# Designing a minibinder against a DUF5666 domain

The target is a DUF5666 domain-containing protein from Actinomycetes, and the sequence here may be just one domain of it. The binder is a 64-residue miniprotein.

Target sequence: MRSTTALATLAIATGLPLAAAAAPAHAETTTEREKGVLVECAGTWRTRPVTVSVYEHRTYGNEVLVAIGAEDQEDFWISQPDGRIVRRGELQQEGTLGGRKVVLAGTVVRVGDPVEVHDEFDDAGQHVVVDGVHKPLAADLVLTWRKRNALLDCSNAFRFDLTVTKTDIE

Starting design: MKFKIEYRIYLPVEYEIKGKKLYKKEITRLVDEDDPNLVLIKIKTYYKEDGEITVTEKEYPFKK

Modelled complex:
Amino acid sequence: MRSTTALATLAIATGLPLAAAAAPAHAETTTEREKGVLVECAGTWRTRPVTVSVYEHRTYGNEVLVAIGAEDQEDFWISQPDGRIVRRGELQQEGTLGGRKVVLAGTVVRVGDPVEVHDEFDDAGQHVVVDGVHKPLAADLVLTWRKRNALLDCSNAFRFDLTVTKTDIE
Amino acid sequence: MKFKIEYRIYLPVEYEIKGKKLYKKEITRLVDEDDPNLVLIKIKTYYKEDGEITVTEKEYPFKK
């Protein structure tokens, strides 16, 4: 497992002699509606840290990730279940971790008010605009592995309904 | 080993965690060109800390 922290200080390039702000004459634009769920949790199984990431995306599919252990020595399980992961306010996922059954289960309910979100950036030769809403969730999940439970703190959880526009930069 | 991007997803967020504002997550799924069962999931998390942007990245390789 690698964690990289990059400190980005914006240095304004002075003396740029050219502002040929060419609007792209042949830019292609795609727009997609992206809907789904993100639930991220942390906890402890016995004395080992636990990371859980649940990702449901209508277009790109689903990912369930459970990692147990310190960095560089994590045991982890990843699956890509079909369909909905969160149904009727509940989540139930099972898999195998280190040759043993692992279960992630609990409740996931809407809380609070929707949050408007907006971001713009360049990536991989495209200008990307993300616009829409996040609808916060309260997730109360338990991880069971080797007949022991880990309670999870799921502080980053929401449904998302986004419009993603990508325009080729040239 | 050559990986190609199968998809990349951007999730803007507006939450604070321990005084840091989390403002974007990026999830990228890559597949090895020679072995389609070899997958790499990259998760980048962007947040502001004391007025500066910091990025963390975790990678999860696995075989289907």
């Amino acid at each position: 497992m690698r964690s990289t922290t990059a400190l980005a200080t914006l240095a304004i390039a002075t003396g740029l002699p050219l502002a040929a702000a060419a609007a792209p004459a042949h830019a292609e634009t795609t727009t997609e509606r992206e809907k789904g769920v993100l639930v991220e949790c942390a906890g402890t199984w016995r004395t080992r840290p636990v990371t859980v990431s649940v990702y449901e995306h209508r277009t790109y599919g689903n990912e369930v990730l459970v990692a147990i252990g310190a960095e560089d020595q994590e045991d982890f399980w990843i699956s890509q279940p079909d369909g909905r992961i969160v149904r009727r306010g509940e989540l139930q996922q099972e898999g195998t971790l280190g040759g043993r059954k692992v279960v992630l289960a609990g409740t996931v309910v809407r809380v609070g008010d929707p949050v408007e979100v907006h971001d713009e950036f360049d990536d991989a030769g495209q200008h990307v605009v993300v616009d829409g809403v996040h609808k916060p969730l309260a997730a109360d999940l338990v991880l069971t592995w080797r007949k022991r439970n880990a309670l999870l703190d799921c502080s980053n959880a929401f449904r998302f309904d986004l419009t993603v526009t990508k325009t080729d930069i040239e | 080993m050559k990986f190609k991007i199968e998809y990349r997803i951007y999730l803007p967020v507006e939450y604070e965690i321990k005084g840091k504002k989390l403002y974007k997550k990026e999830i990228t799924r890559l597949v090895d060109e020679d072995d389609p069962n070899l997958v790499l999931i990259k998760i980048k998390t962007y947040y502001k800390e004391d007025g500066e942007i910091t990025v963390t990245e975790k990678e999860y390789p696995f075989k289907k």

The site lies mostly on the target's β-strands, where aromatic residues such as Tyr55, Phe76, Phe121 and Phe158 mix with acidic ones such as Glu40, Glu63, Asp119 and Asp123. All structures and binding effects described here are predicted by computation, not measured at the bench.

Each mutant is compared with the working design, the best so far. At first this is the starting design, which has no reliably predicted position on the target.

## The binder's second and fourth strands

What does K25G+Y60F, in strands 2 and 4, do to the starting design?

Result: The mutant ranks lower and is set aside. Neither design docks convincingly, so contacts cannot explain the difference. Glycine generally destabilizes β-strands, which may matter, but the binder also loses its Tyr60 hydroxyl.

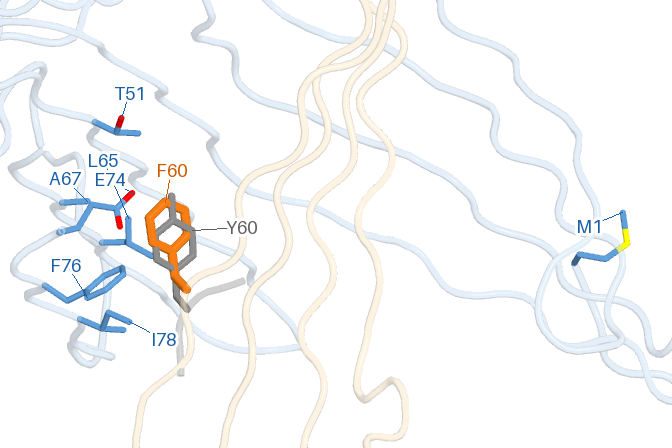
Y60F near the target's Leu65, Glu74 and Phe76, with the old side chain gray, the new one orange and target residues blue. Here and below, any dashes link polar atoms that lie close in one sampled model; the description keeps to bonds found in a majority of the models.

How does R29K+E52N, in the same strands, compare?

Result: The ranking is about level, and the starting design stays. Trading one positive side chain for another and removing a negative charge leaves the binder's placement uncertain.

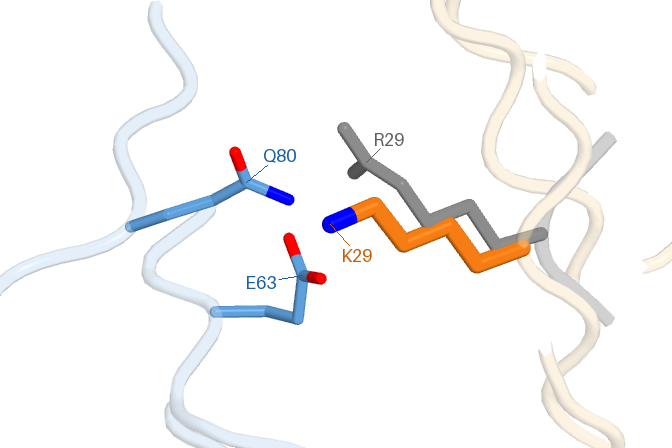
R29K with the target's Glu63 and Gln80.

What happens with K24R alone, in strand 2?

Result: This mutant ranks far higher and becomes the working design. The binder now has a defined pose, in which its Arg24 forms a salt bridge with the target's Asp119 and lies against Phe121. Lysine is positive too, so charge alone is not the explanation. Arginine's flat guanidinium group can engage a carboxylate while resting on an aromatic ring, which probably suits this pair of neighbors.

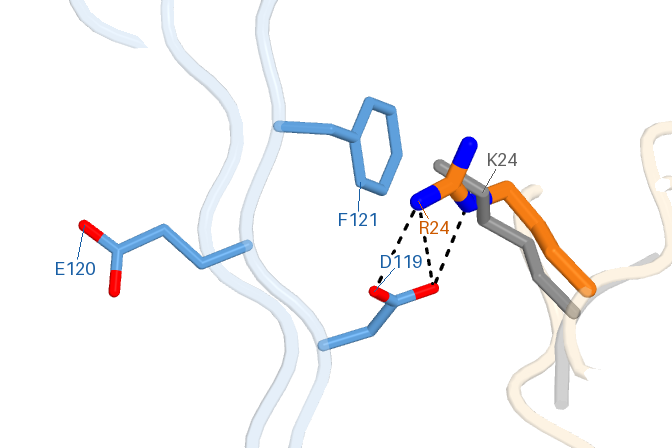
K24R with the target's Asp119, Glu120 and Phe121.

Where does R24L+P61M, in strands 2 and 4, leave the design?

Result: It ranks far lower, and Arg24 stays. Leu24 only grazes the target's Asp119, without the salt bridge or the Phe121 contact, while Met61 brushes Phe76 as proline did. The pose shifts, and the binder's Tyr7, Pro12 and Tyr15 lose their contacts with the target's Tyr55, Val117 and Ser155, respectively. Losing arginine is the likelier cause, though the pair is not separated.

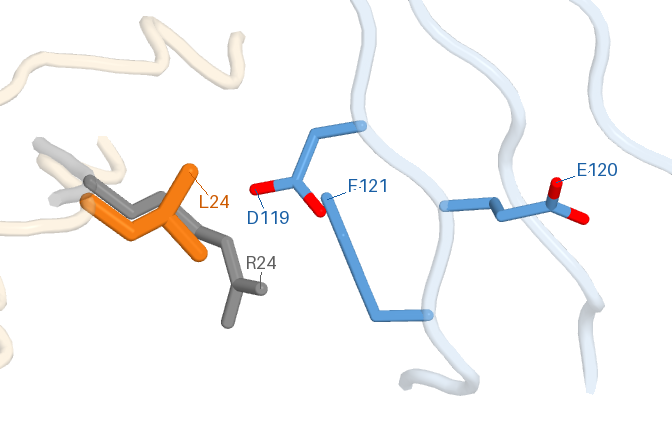
R24L beside the target's Asp119 and Phe121.

## Around the target's Glu40, Tyr55 and Asp123

What comes of I41L+T45R, both in the binder's strand 3?

Result: The pair ranks higher, and both replacements are carried forward. Leu41 rests against the target's Glu63 as isoleucine did. Thr45 had no stable partner, whereas the longer, positive Arg45 forms a salt bridge with the target's Glu40. Elsewhere, the binder's Lys25 gains a hydrogen bond to Ser53, while its Tyr7 loses one to Tyr55 and its Arg8 loses a salt bridge to Asp123. With so much rearranged, neither replacement can take the credit alone.

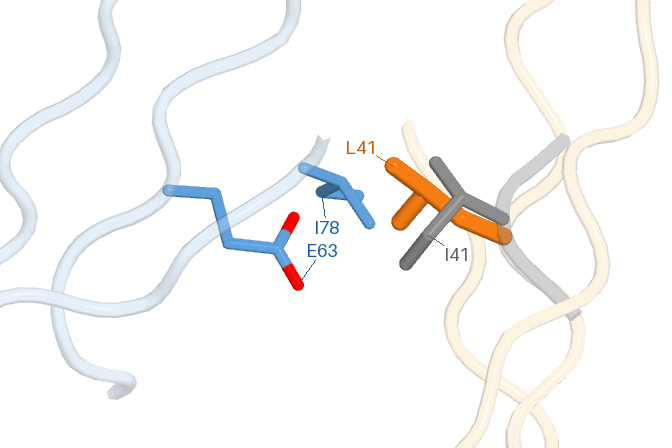
I41L with the target's Glu63 and Ile78.

How does I27M+K64A, in strand 2 and at the binder's C-terminus, fare?

Result: Its rank is far lower, so it is dropped. Ile27 had been nestled against the target's Tyr55, and Lys64 only skimmed Gln80. The mutant has no dependable pose. Flexible methionine may support the strand and the aromatic contact less well than β-branched isoleucine, although K64A could contribute.

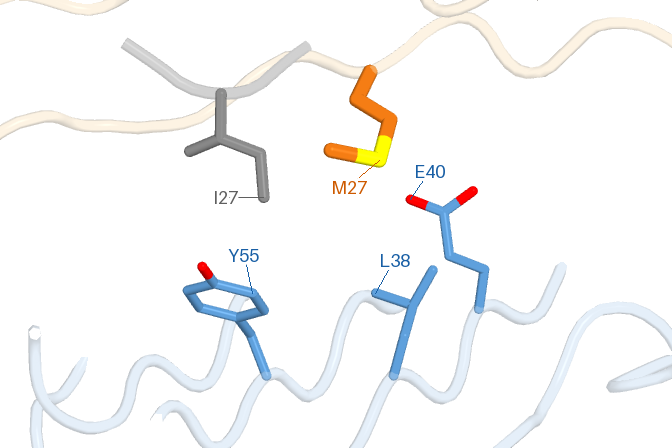
I27M overlaid on the earlier design's pose, with the target's Leu38, Glu40 and Tyr55.

What is the effect of R8W, in strand 1?

Result: The mutant ranks far lower, and Arg8 remains. Trp8 keeps the backbone hydrogen bond to the target's Lys166 and adds contact with Ala124, and the binder's Tyr7 gains a hydrogen bond to Glu63. These contacts do not account for the drop. Perhaps a bulky neutral ring suits the surroundings of the target's Asp123 less well than a flexible positive chain.

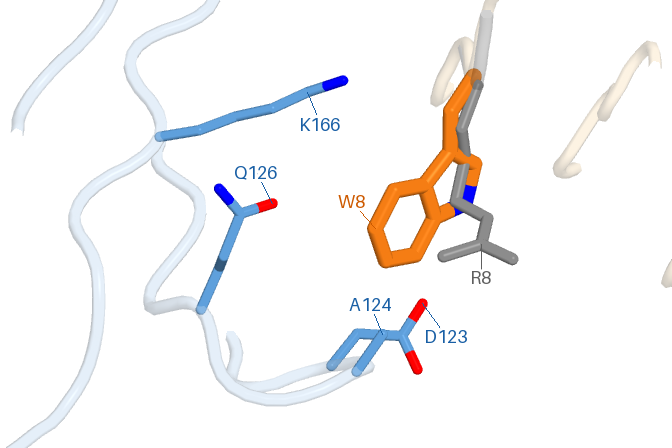
R8W among the target's Asp123, Ala124, Gln126 and Lys166.

And what of R8K+Y23F, in strands 1 and 2?

Result: There is little change in rank, and neither replacement is kept. Lys8 makes a salt bridge with the target's Asp123, where Arg8 had the backbone bond to Lys166. Phe23, like tyrosine, hardly reaches Asp119. This fits the idea that position 8 accepts either positive side chain.

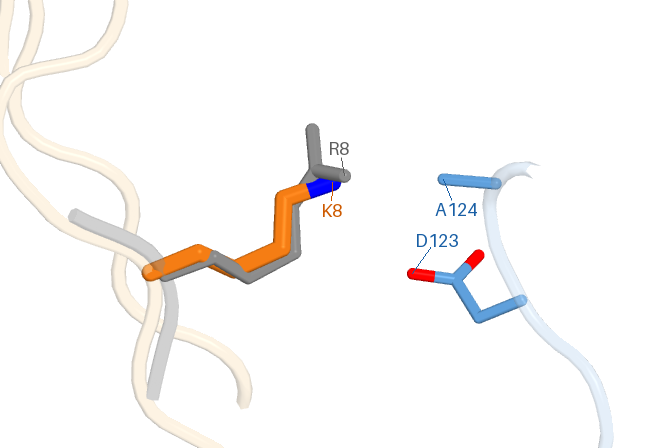
R8K with the target's Asp123 and Ala124.

## The target's aromatic side chains

What does V39K+P61Y, in strands 3 and 4, do?

Result: The mutant ranks about the same and is not adopted. Position 39 has no lasting target contact as valine or lysine, and Tyr61 meets the target's Phe76 as lightly as proline did. The binder's Tyr60 gains a hydrogen bond to Glu74, with no evident benefit. Both replaced positions appear peripheral.

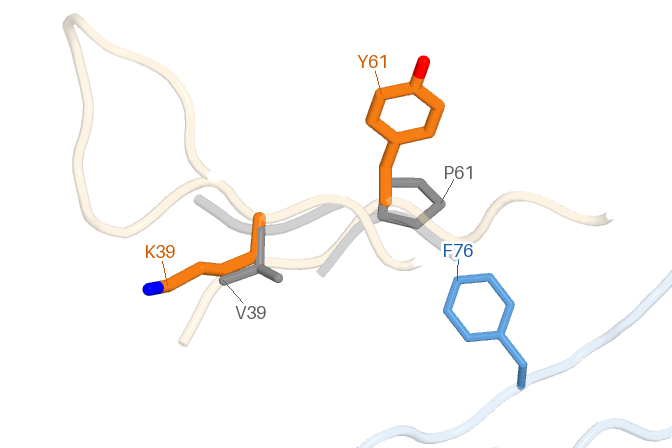
The V39K+P61Y mutant, with the target's Phe76.

How does the design respond to V13A+R29Q, in strands 1 and 2?

Result: It ranks far lower, leaving the working design as it was. Val13 had leaned on the target's Phe158, and Arg29 had formed a salt bridge with Glu63. The mutant can no longer be placed with confidence. Alanine offers less hydrophobic surface and glutamine has no charge, so this pair alone cannot tell us which loss matters.

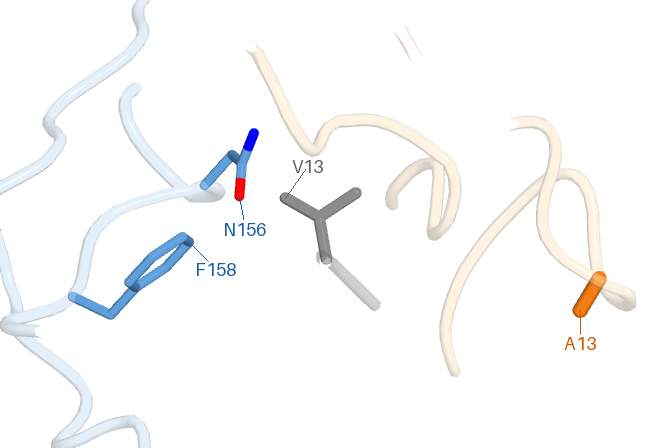
V13A overlaid on the earlier design's pose, with the target's Asn156 and Phe158.

Where does Y7N alone, in strand 1, place?

Result: It ranks roughly even with the working design, which keeps Tyr7 at this step. Asn7 touches the target's Tyr60 as tyrosine did, so a large ring seems unnecessary here. The binder's Arg29 gains a hydrogen bond to the backbone of that same target residue, and the binder's own Tyr60 gains one to Glu74, without a clear payoff.

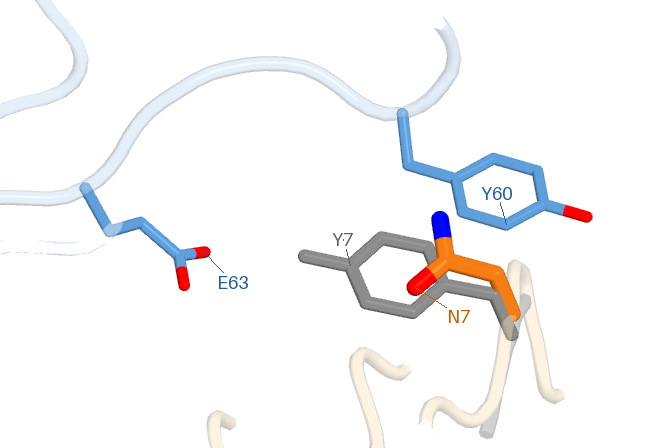
Y7N with the target's Tyr60 and Glu63.

What follows from I43V+Y60G, in the binder's strands 3 and 4?

Result: The mutant ranks far lower and is discarded. Ile43 had only marginal contact with the target's Leu65, but the binder's Tyr60 lay against both Leu65 and Phe76. No trustworthy pose remains. Glycine removes that whole ring and loosens the strand, making it the more plausible cause, though I43V is not tested alone.

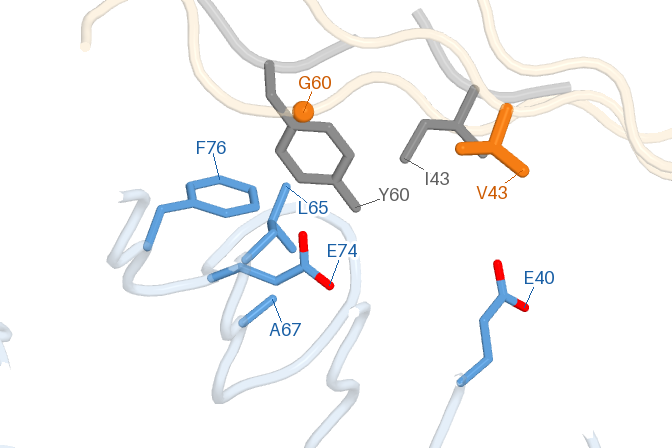
I43V+Y60G with the target's Glu40, Leu65, Ala67, Glu74 and Phe76.

## Around the target's Leu38, Glu40 and Glu63

What happens with Y7N+K25I, in strands 1 and 2?

Result: This combination ranks far higher and becomes the working design. Asn7 still touches the target's Tyr60. Lys25 had contacted Leu38, formed a salt bridge with Glu40 and hydrogen-bonded to Ser53, whereas Ile25 simply rests against Glu40. Elsewhere, the binder's Leu41 now meets the target's Ile78, its Ile43 meets Tyr55, and its Arg29 bonds to the backbone of the target's Tyr60.

Since Y7N alone changed little, the gain points to K25I, possibly helped by Asn7. Isoleucine favors β-strands and costs less to bury than lysine, so it may let the surfaces settle together, outweighing the lost salt bridge.

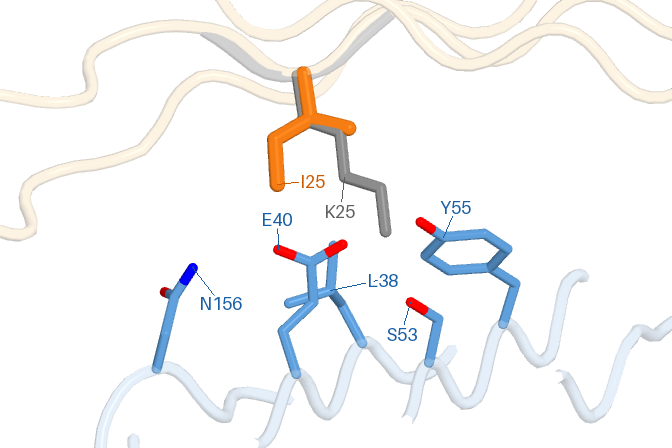
K25I with the target's Leu38, Glu40, Ser53 and Tyr55.

How does L11I+Y15A, both in strand 1, compare?

Result: The rank hardly moves, and the pair is not retained. Ile11 keeps leucine's contacts with the target's Leu38 and Phe160 and adds Phe158. Ala15 still touches Asn156 but loses Ser155. The binder's Arg45 gains hydrogen bonds to Ser53 and Tyr55. Either both replacements are tolerated or their effects cancel.

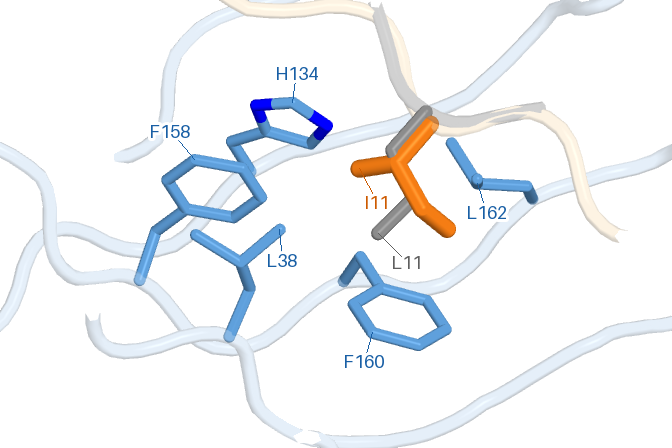
L11I among the target's Leu38, His134, Phe158, Phe160 and Leu162.

What is the outcome of R29Q+P61F, in strands 2 and 4?

Result: The two designs rank alike, so the working design stands. Arg29 had lain against the target's Tyr60 and Glu63, with a salt bridge to Glu63 and hydrogen bonds to the backbone of Tyr60 and Gly61. Gln29 instead bonds to Gln80, while Phe61 just brushes Phe76. The binder's Arg45 gains a hydrogen bond to Tyr55, and its Leu41 loses Ile78. Arg29 appears dispensable here, which casts suspicion on V13A in the earlier pair, although the background has changed.

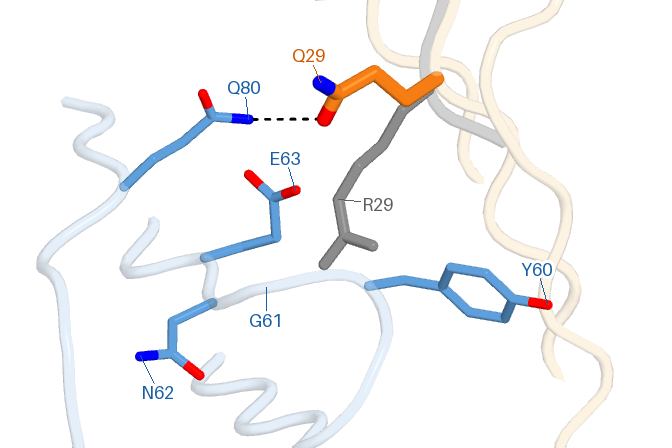
R29Q with the target's Tyr60, Gly61, Glu63 and Gln80.

What does E26K+R45T, in strands 2 and 3, bring?

Result: It ranks about equal and is not taken up. Glu26 sat close to the like charge of the target's Asp123, and Lys26 turns that into a salt bridge. Thr45 gives up the bridge to Glu40, while the binder's Arg8 gains contact with Ala124. One bridge may offset the other, or neither may matter much.

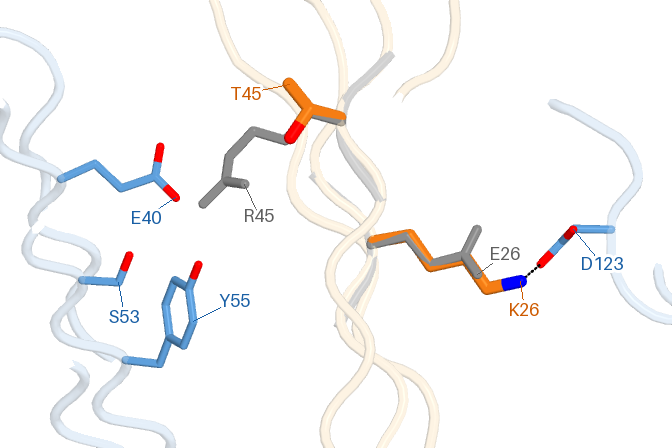
E26K+R45T with the target's Glu40, Ser53, Tyr55 and Asp123.

## The whole interface

The best design carries Y7N+K24R+K25I+I41L+T45R. It ranks far higher than the start and has a confidently predicted interface.

Final design: MKFKIENRIYLPVEYEIKGKKLYRIEITRLVDEDDPNLVLLKIKRYYKEDGEITVTEKEYPFKK

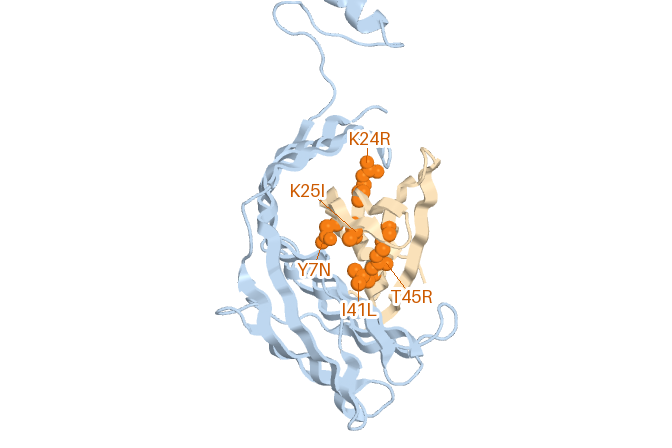
The final complex, with the target pale blue, the binder pale orange and side chains that differ from the start as orange spheres.

What does this target want from a binder? The predictions most clearly favor arginine at binder position 24, against the target's Asp119 and Phe121, and isoleucine at 25, beside Glu40, where it comes paired with Asn7. They also favor a positive side chain at 8, near Asp123.

Hydrophobic contacts carry much of the remaining modelled interface: leucine or isoleucine at 11 on the target's Leu38 and Phe160, Val13 on Phe158, Ile27 and Ile43 on Tyr55, Leu41 on Ile78, and the binder's Tyr60 on Leu65 and Phe76. Evidence here comes from paired replacements. The binder's Ile9, Tyr10, Pro12, Lys58 and Phe62 also make contact but are never varied.

The predictions argue against tryptophan at 8 and lysine at 24. Less certainly, they disfavor leucine at 24, alanine at 13, methionine at 27 and glycine at 25 or 60. Positions 23, 39 and 61 look permissive. Beyond Arg24, they favor close hydrophobic fit more consistently than additional salt bridges or hydrogen bonds.